# Tuning a nanobody against a BrnT family toxin

The surface this nanobody covers is a patch of beta strands on a bacterial BrnT family toxin, bordered by loops and bits of helix. It offers a mix of hydrophobic side chains, polar groups and exposed backbone.

The target sequence: MFEWDENKASLNLKKHGISFEKTQSCFSDPGIVMGHDLSHSGNEDRYIGIAKSEAGRILTFIFTIRRARNGKETFRIISSRQASSKERKAYPR

The starting nanobody: QVQLQESGGGLVQAGGSLTLSCAVSGLTVSKLTVGWFRQAPGKEREFVAAINNVAGRTYYTDSVKGRFTISRDNAKNTVFLQMNSLKPEDTAVYYCAASEWSSGYRIRYDDGYDYWGQGTQVTVSS

Every structure here is computed, and every change in binding is a prediction rather than a measurement. Residues are numbered sequentially along each chain, not by an antibody scheme. All mutations are in the nanobody, whose binding loops are CDR1, CDR2 and CDR3. Each design is built on and compared with the baseline, the best sequence up to that point.

## 1. S30T

Ser30, in CDR1, only grazes the target's His36. Swapping it for threonine leaves predicted binding about the same, and the starting sequence remains the baseline. Thr30 hydrogen bonds to His36 through its backbone, while the binder's Trp101 loses touch with the target's Ile48. The extra methyl group seems to add little.

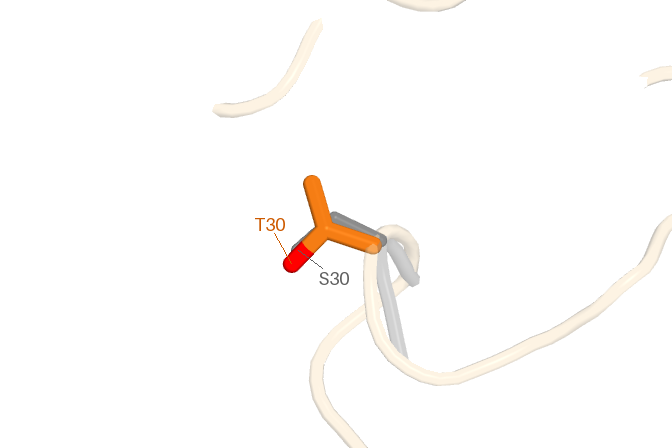
S30T, in the close-up scheme of gray for the old side chain, orange for the new and blue for target residues, none of which is near enough to draw here. These views use one predicted model apiece and draw its polar contacts as dashes; the text follows the consensus of the predictions, so the two can differ.

## 2. R106G

Arg106, in CDR3, hydrogen bonds to the backbone of the target's Ala90 and rests against Pro92. Glycine here is predicted to diminish binding, so it is dropped. The model cannot place this variant reliably. Losing the side chain probably removes a foothold, and glycine may also loosen the loop.

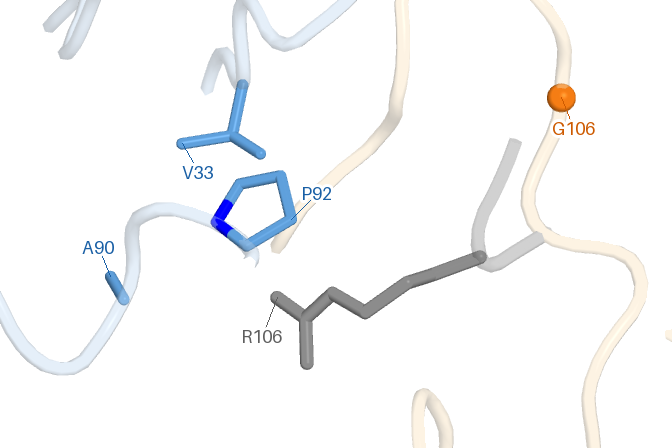
R106G laid onto the earlier design's pose, with target Val33, Ala90 and Pro92.

## 3. W101Y+Y105W

Both positions are in CDR3. Trp101 spreads across the target's Val33, Met34, Gly35, Ile48, Ile50 and Ala90, while Tyr105 leans on Pro92. By the model, this design is less likely to bind, and the baseline stands. No dependable pose emerges. Tyrosine may be too small for the hydrophobic patch that tryptophan covers, though the bulkier ring at 105 could also be responsible.

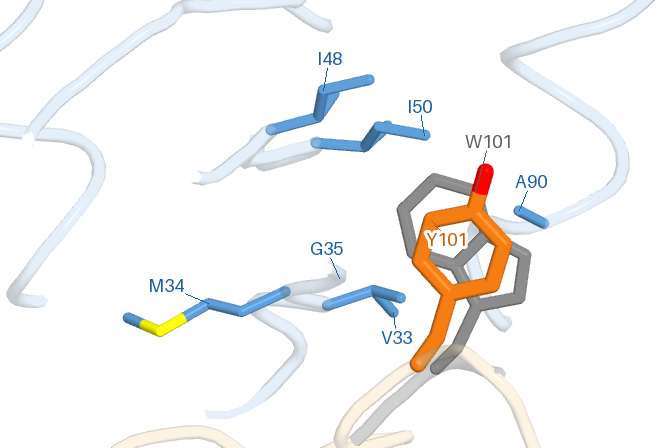
W101Y with target Val33, Met34, Gly35, Ile48, Ile50 and Ala90.

## 4. S102Y

Ser102, in CDR3, hydrogen bonds to the backbone of the target's Met34 through both its own backbone and its hydroxyl. Tyrosine is predicted to boost binding and joins the baseline.

Tyr102 keeps the backbone pairing and lays its ring against Met34, and the binder's Tyr105 picks up target Gly31. The serine's side-chain bond goes, as do the bonds from binder Asn53 to the Met34 backbone and from Arg106 to Ala90. An aromatic ring beside methionine's flexible, nonpolar side chain is apparently worth that trade.

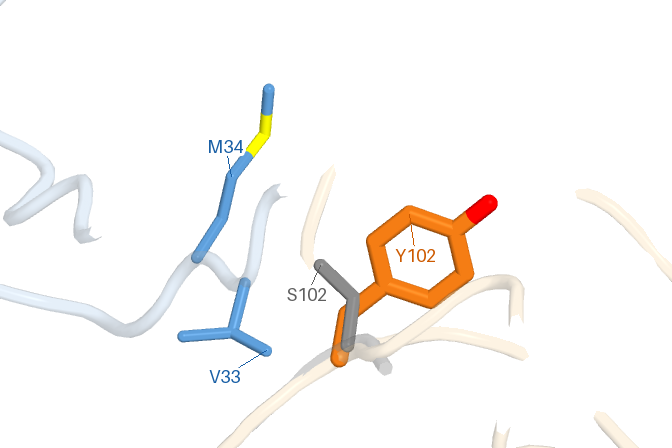
S102Y with target Val33 and Met34.

## 5. R106K

Arg106 now just rests against the target's Pro92. With lysine in its place, predicted binding hardly moves, and arginine stays. Lys106 only brushes Pro92. Since lysine is tolerated where glycine was not, length, positive charge or a less flexible backbone may matter more than this particular contact.

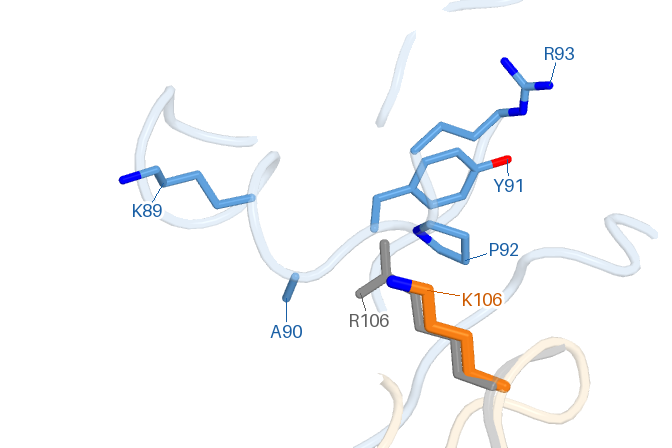
R106K with target Lys89, Ala90, Tyr91, Pro92 and Arg93.

## 6. A55V+G104P

Ala55, in CDR2, skims the target's Arg67, and Gly104, in CDR3, skims Ile32. The model rates this design more likely to bind, and both mutations are carried forward.

Val55 reaches the target's Ile65 and Glu73, and Pro104 settles against Ile32, although the binder's Tyr105 leaves Gly31. Each mutation adds nonpolar surface next to an isoleucine, and proline may stiffen CDR3 as well. Their separate shares are unknown.

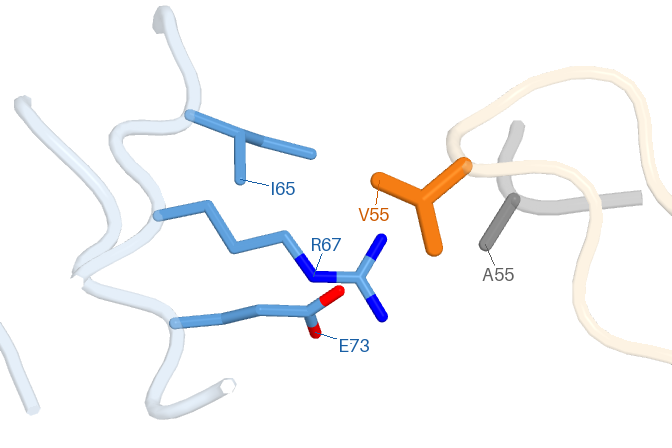
A55V with target Ile65, Arg67 and Glu73.

## 7. Y102M

Tyr102 pairs with the backbone of the target's Met34 and covers its side chain. Methionine is predicted to diminish binding, so tyrosine remains.

Met102 keeps only the backbone bond. Nearby contacts shuffle: the binder's Asn53 lets go of target His36, a backbone bond to target Tyr47 passes from Val54 to Val55, and Ser103 and Tyr105 engage target Ile32. A flexible chain seems a poor substitute for a flat ring.

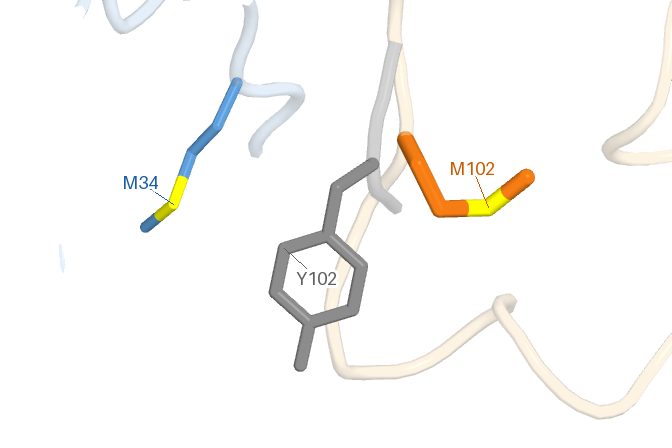
Y102M with target Met34.

## 8. K31I+R106G

Lys31, in CDR1, lies against the target's His36 and Leu38, and Arg106 against Pro92. Together these mutations are predicted to diminish binding sharply, and neither is kept. The model finds no convincing pose. R106G was already unfavorable alone on an earlier baseline, so the effect of isoleucine is unclear.

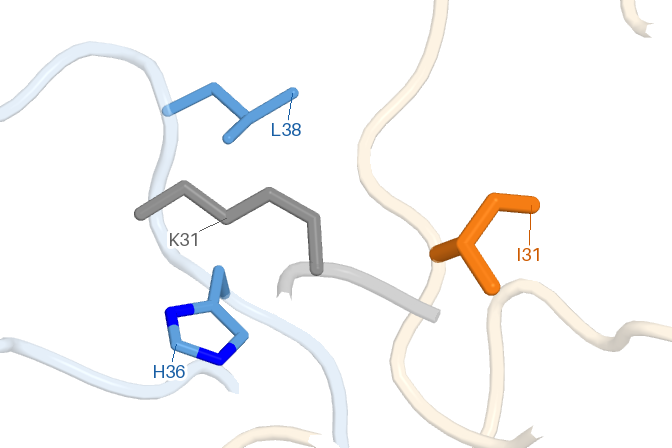
K31I laid onto the earlier design's pose, with target His36 and Leu38.

## 9. N53L+Y102S

Asn53, in CDR2, touches the target's His36 and hydrogen bonds to it through the backbone, while Tyr102 holds Met34. This design is far less likely to bind, by the model, and is discarded. Its placement is uncertain. Returning to serine undoes an earlier gain, and leucine may fit poorly beside His36, so the same target strand could be disturbed from both positions.

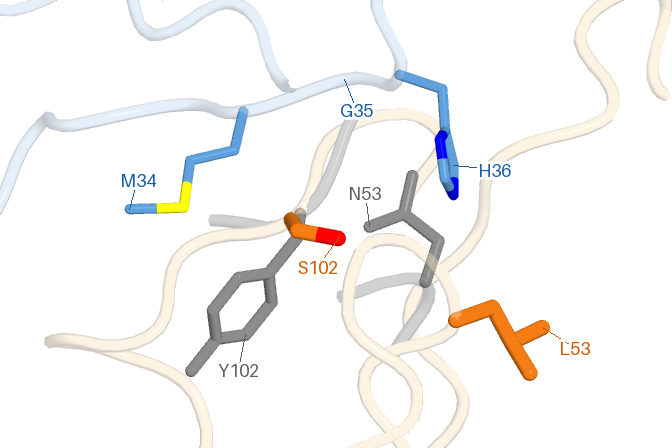
N53L+Y102S with target Met34, Gly35 and His36.

## 10. K31Y+G112S

Lys31 contacts the target's His36 and Leu38, and in the starting design it also formed a salt bridge with Asp45. Gly112, in CDR3, has no lasting contact with the target. The pair is predicted to boost binding and enters the baseline.

Tyr31 meets the same histidine and leucine, and Ser112 stays off the interface. The binder's Tyr105 gains target Asp29 and Ile32. A ring plausibly suits His36 and Leu38 better than lysine does, but serine could be helping by shaping CDR3.

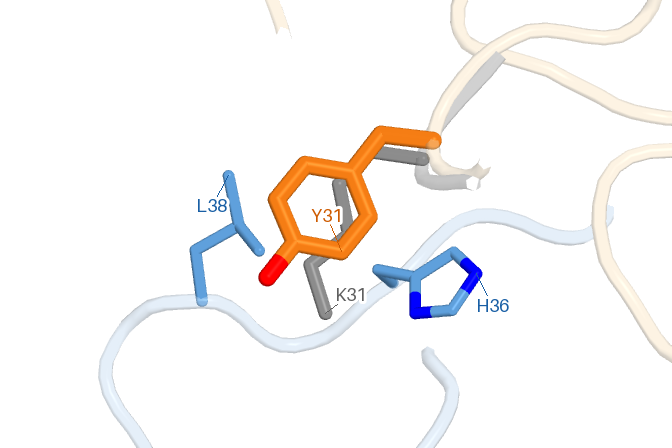
K31Y with target His36 and Leu38.

## 11. Y31Q+Y102L

Tyr31 covers the target's His36 and Leu38, and Tyr102 covers Met34. Replacing both makes the nanobody much less likely to bind, by the model, so both tyrosines stay.

Gln31 keeps Leu38 but loses His36. Leu102 retains the backbone bond and contact with Met34, and the binder's Arg57 even gains a salt bridge to target Glu73. The contacts hardly explain so large a drop, which may reflect the loss of ring surface at either site.

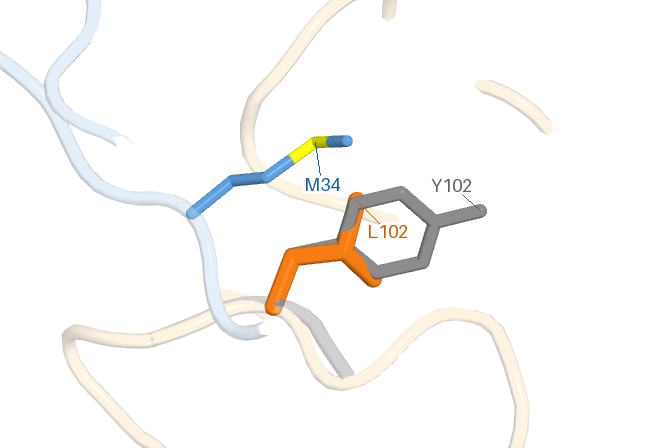
Y102L with target Met34.

## 12. Y102R+S103N

Tyr102 sits against the target's Met34, and its CDR3 neighbor Ser103 lightly touches Ile32 and Val33. The model predicts greatly diminished binding, and the baseline holds. There is no trustworthy pose to inspect. Putting a charge beside methionine is a plausible cause, but this design alone cannot separate the mutations.

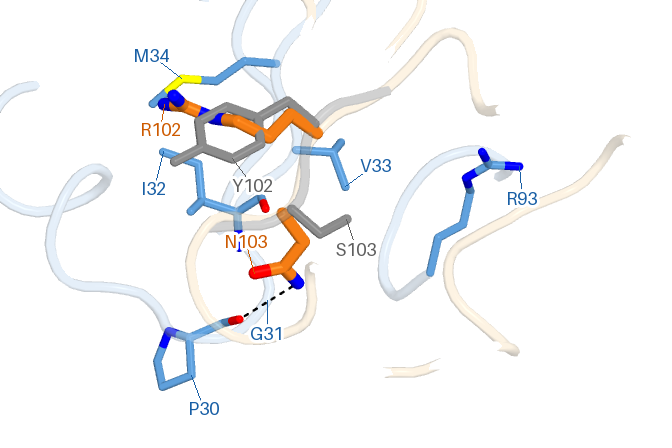
Y102R+S103N with target Pro30, Gly31, Ile32, Val33, Met34 and Arg93.

## 13. Y31L+Y105D

Tyr31 rests on the target's His36 and Leu38. Tyr105 by now lies along target Asp29, Pro30 and Ile32 and hydrogen bonds to the backbone of Phe27. This combination is predicted to diminish binding severely and is set aside.

The nanobody adopts a different pose, with Leu31 making no consistent contact and Asp105 next to target Pro92. Aspartate lacks the ring and may be repelled by Asp29, while leucine may cover less than tyrosine at 31.

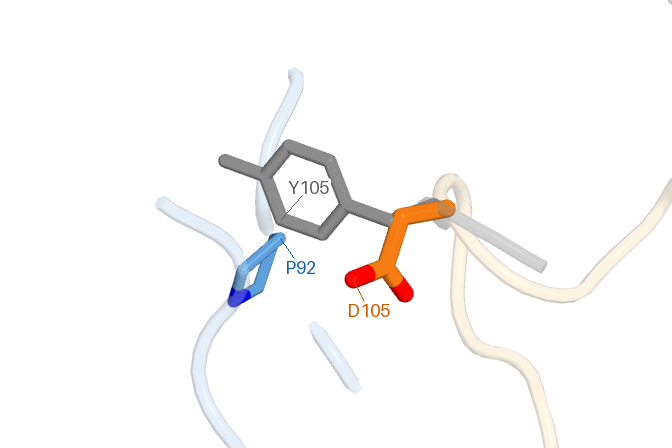
Y105D with target Pro92, the old binder laid onto the new pose.

## 14. Y102F+Y105L

Tyr102 contacts the target's Met34, and Tyr105 spans its Phe27 backbone, Asp29, Pro30 and Ile32. The design is about as likely to bind as the baseline, by the model, and does not replace it.

Phe102 keeps the backbone bond, though not the side-chain contact with Met34, and Leu105 touches target Pro30 and Gly31. Unless the effects cancel, neither tyrosine hydroxyl is essential, and position 105 can accept a nonpolar side chain without a ring.

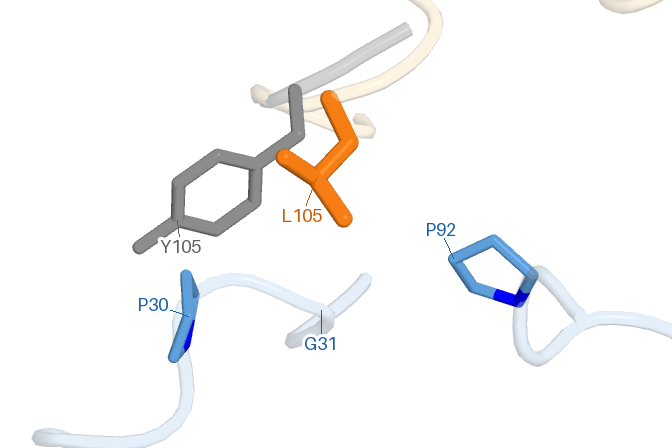
Y105L with target Pro30, Gly31 and Pro92, the old binder laid onto the new pose.

## 15. V55I+W101P

Val55 touches the target's Ile65 and Glu73, while Trp101 covers Val33, Met34, Gly35, Ile50 and Ala90. Predicted binding is steeply diminished, and both mutations are dropped. The model cannot settle on a pose. Proline is the likelier cause, since it removes the broad ring and constrains the backbone right beside the pairing with Met34, but V55I is not tested alone.

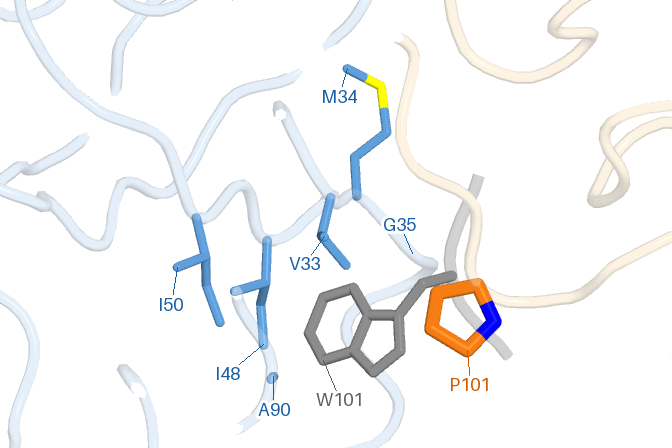
W101P with target Val33, Met34, Gly35, Ile48, Ile50 and Ala90.

## 16. S103N

Ser103 makes only glancing contact with the target's Ile32 and Val33. Asparagine leaves predicted binding essentially unchanged, so serine stays.

Asn103 hydrogen bonds to the backbones of target Pro30 and Ile32 and leans on Ile32, while the binder's Arg106 loses Pro92. New hydrogen bonds may do little more than replace those made with water. The result also points to Y102R as the main problem in design 12.

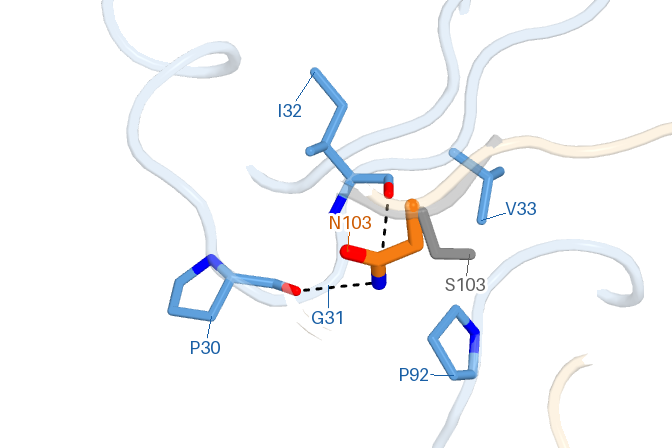
S103N with target Pro30, Gly31, Ile32, Val33 and Pro92.

## 17. Y102T

Tyr102 meets the target's Met34 with both backbone and ring. Threonine makes the nanobody less likely to bind, by the model, and is not adopted. Thr102 preserves both kinds of contact, so their mere presence does not explain the result. The size and shape of an aromatic ring are probably what count.

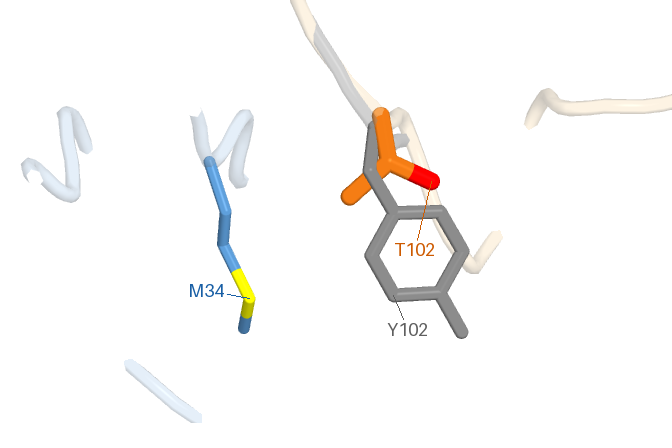
Y102T with target Met34.

## 18. V54L+R57S

In CDR2, Val54 now touches the target's Tyr47, and Arg57 has no persistent partner. These mutations are predicted to boost binding, and both are kept.

Leu54 reaches a hydrophobic cluster formed by target Met34, Tyr47, Phe63 and Ile65. Ser57 stays clear of the target, and the binder's Tyr105 adds target Ser28. Leucine's longer reach is the natural explanation, although removing the arginine may contribute.

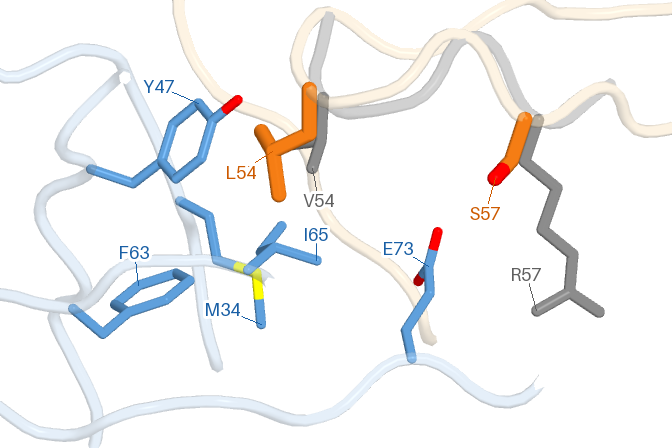
V54L+R57S with target Met34, Tyr47, Phe63, Ile65 and Glu73.

## The final design

Design 18 is the best overall, carrying K31Y+V54L+A55V+R57S+S102Y+G104P+G112S. The model places it confidently and rates it far more likely to bind than the starting nanobody.

Its sequence: QVQLQESGGGLVQAGGSLTLSCAVSGLTVSYLTVGWFRQAPGKEREFVAAINNLVGSTYYTDSVKGRFTISRDNAKNTVFLQMNSLKPEDTAVYYCAASEWYSPYRIRYDDSYDYWGQGTQVTVSS

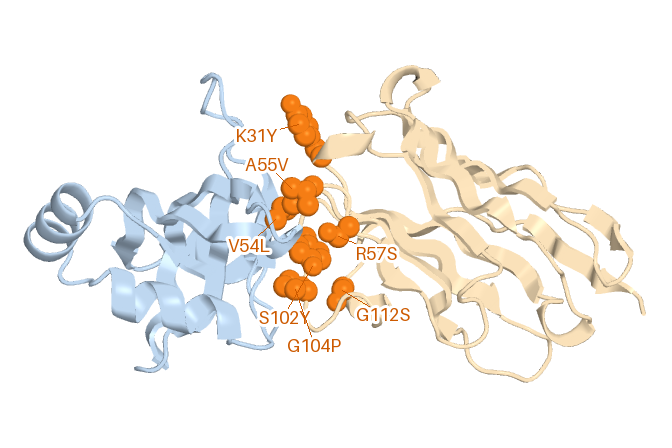
The final complex, with the target in pale blue, the binder in pale orange and side chains that differ from the start as orange spheres.

## What this target wants

The predictions favor a binder that grips the target strand from Val33 to His36. CDR3 does this with Trp101 spread over Val33, Met34, Gly35, Ile50 and Ala90, and with an aromatic residue at 102, best supported as tyrosine, pairing with the Met34 backbone. The binder's Ser30 and Asn53 add backbone hydrogen bonds to His36.

Around that core, the favored designs add nonpolar and aromatic surface, though these mutations arrived in pairs. Tyr31 covers the target's His36 and Leu38, Leu54 fills the cluster around Phe63, Val55 meets Ile65, and Pro104 meets Ile32. Position 105 appears to accept tyrosine or leucine near target Pro30, and 106 takes arginine or lysine near Pro92.

The predictions argue against nonaromatic residues at 102 and glycine at 106. Less directly, they warn against shrinking Trp101, giving up the ring at 31 or placing an acid at 105. Extra hydrogen bonds from positions 30 and 103 bring no predicted gain on their own.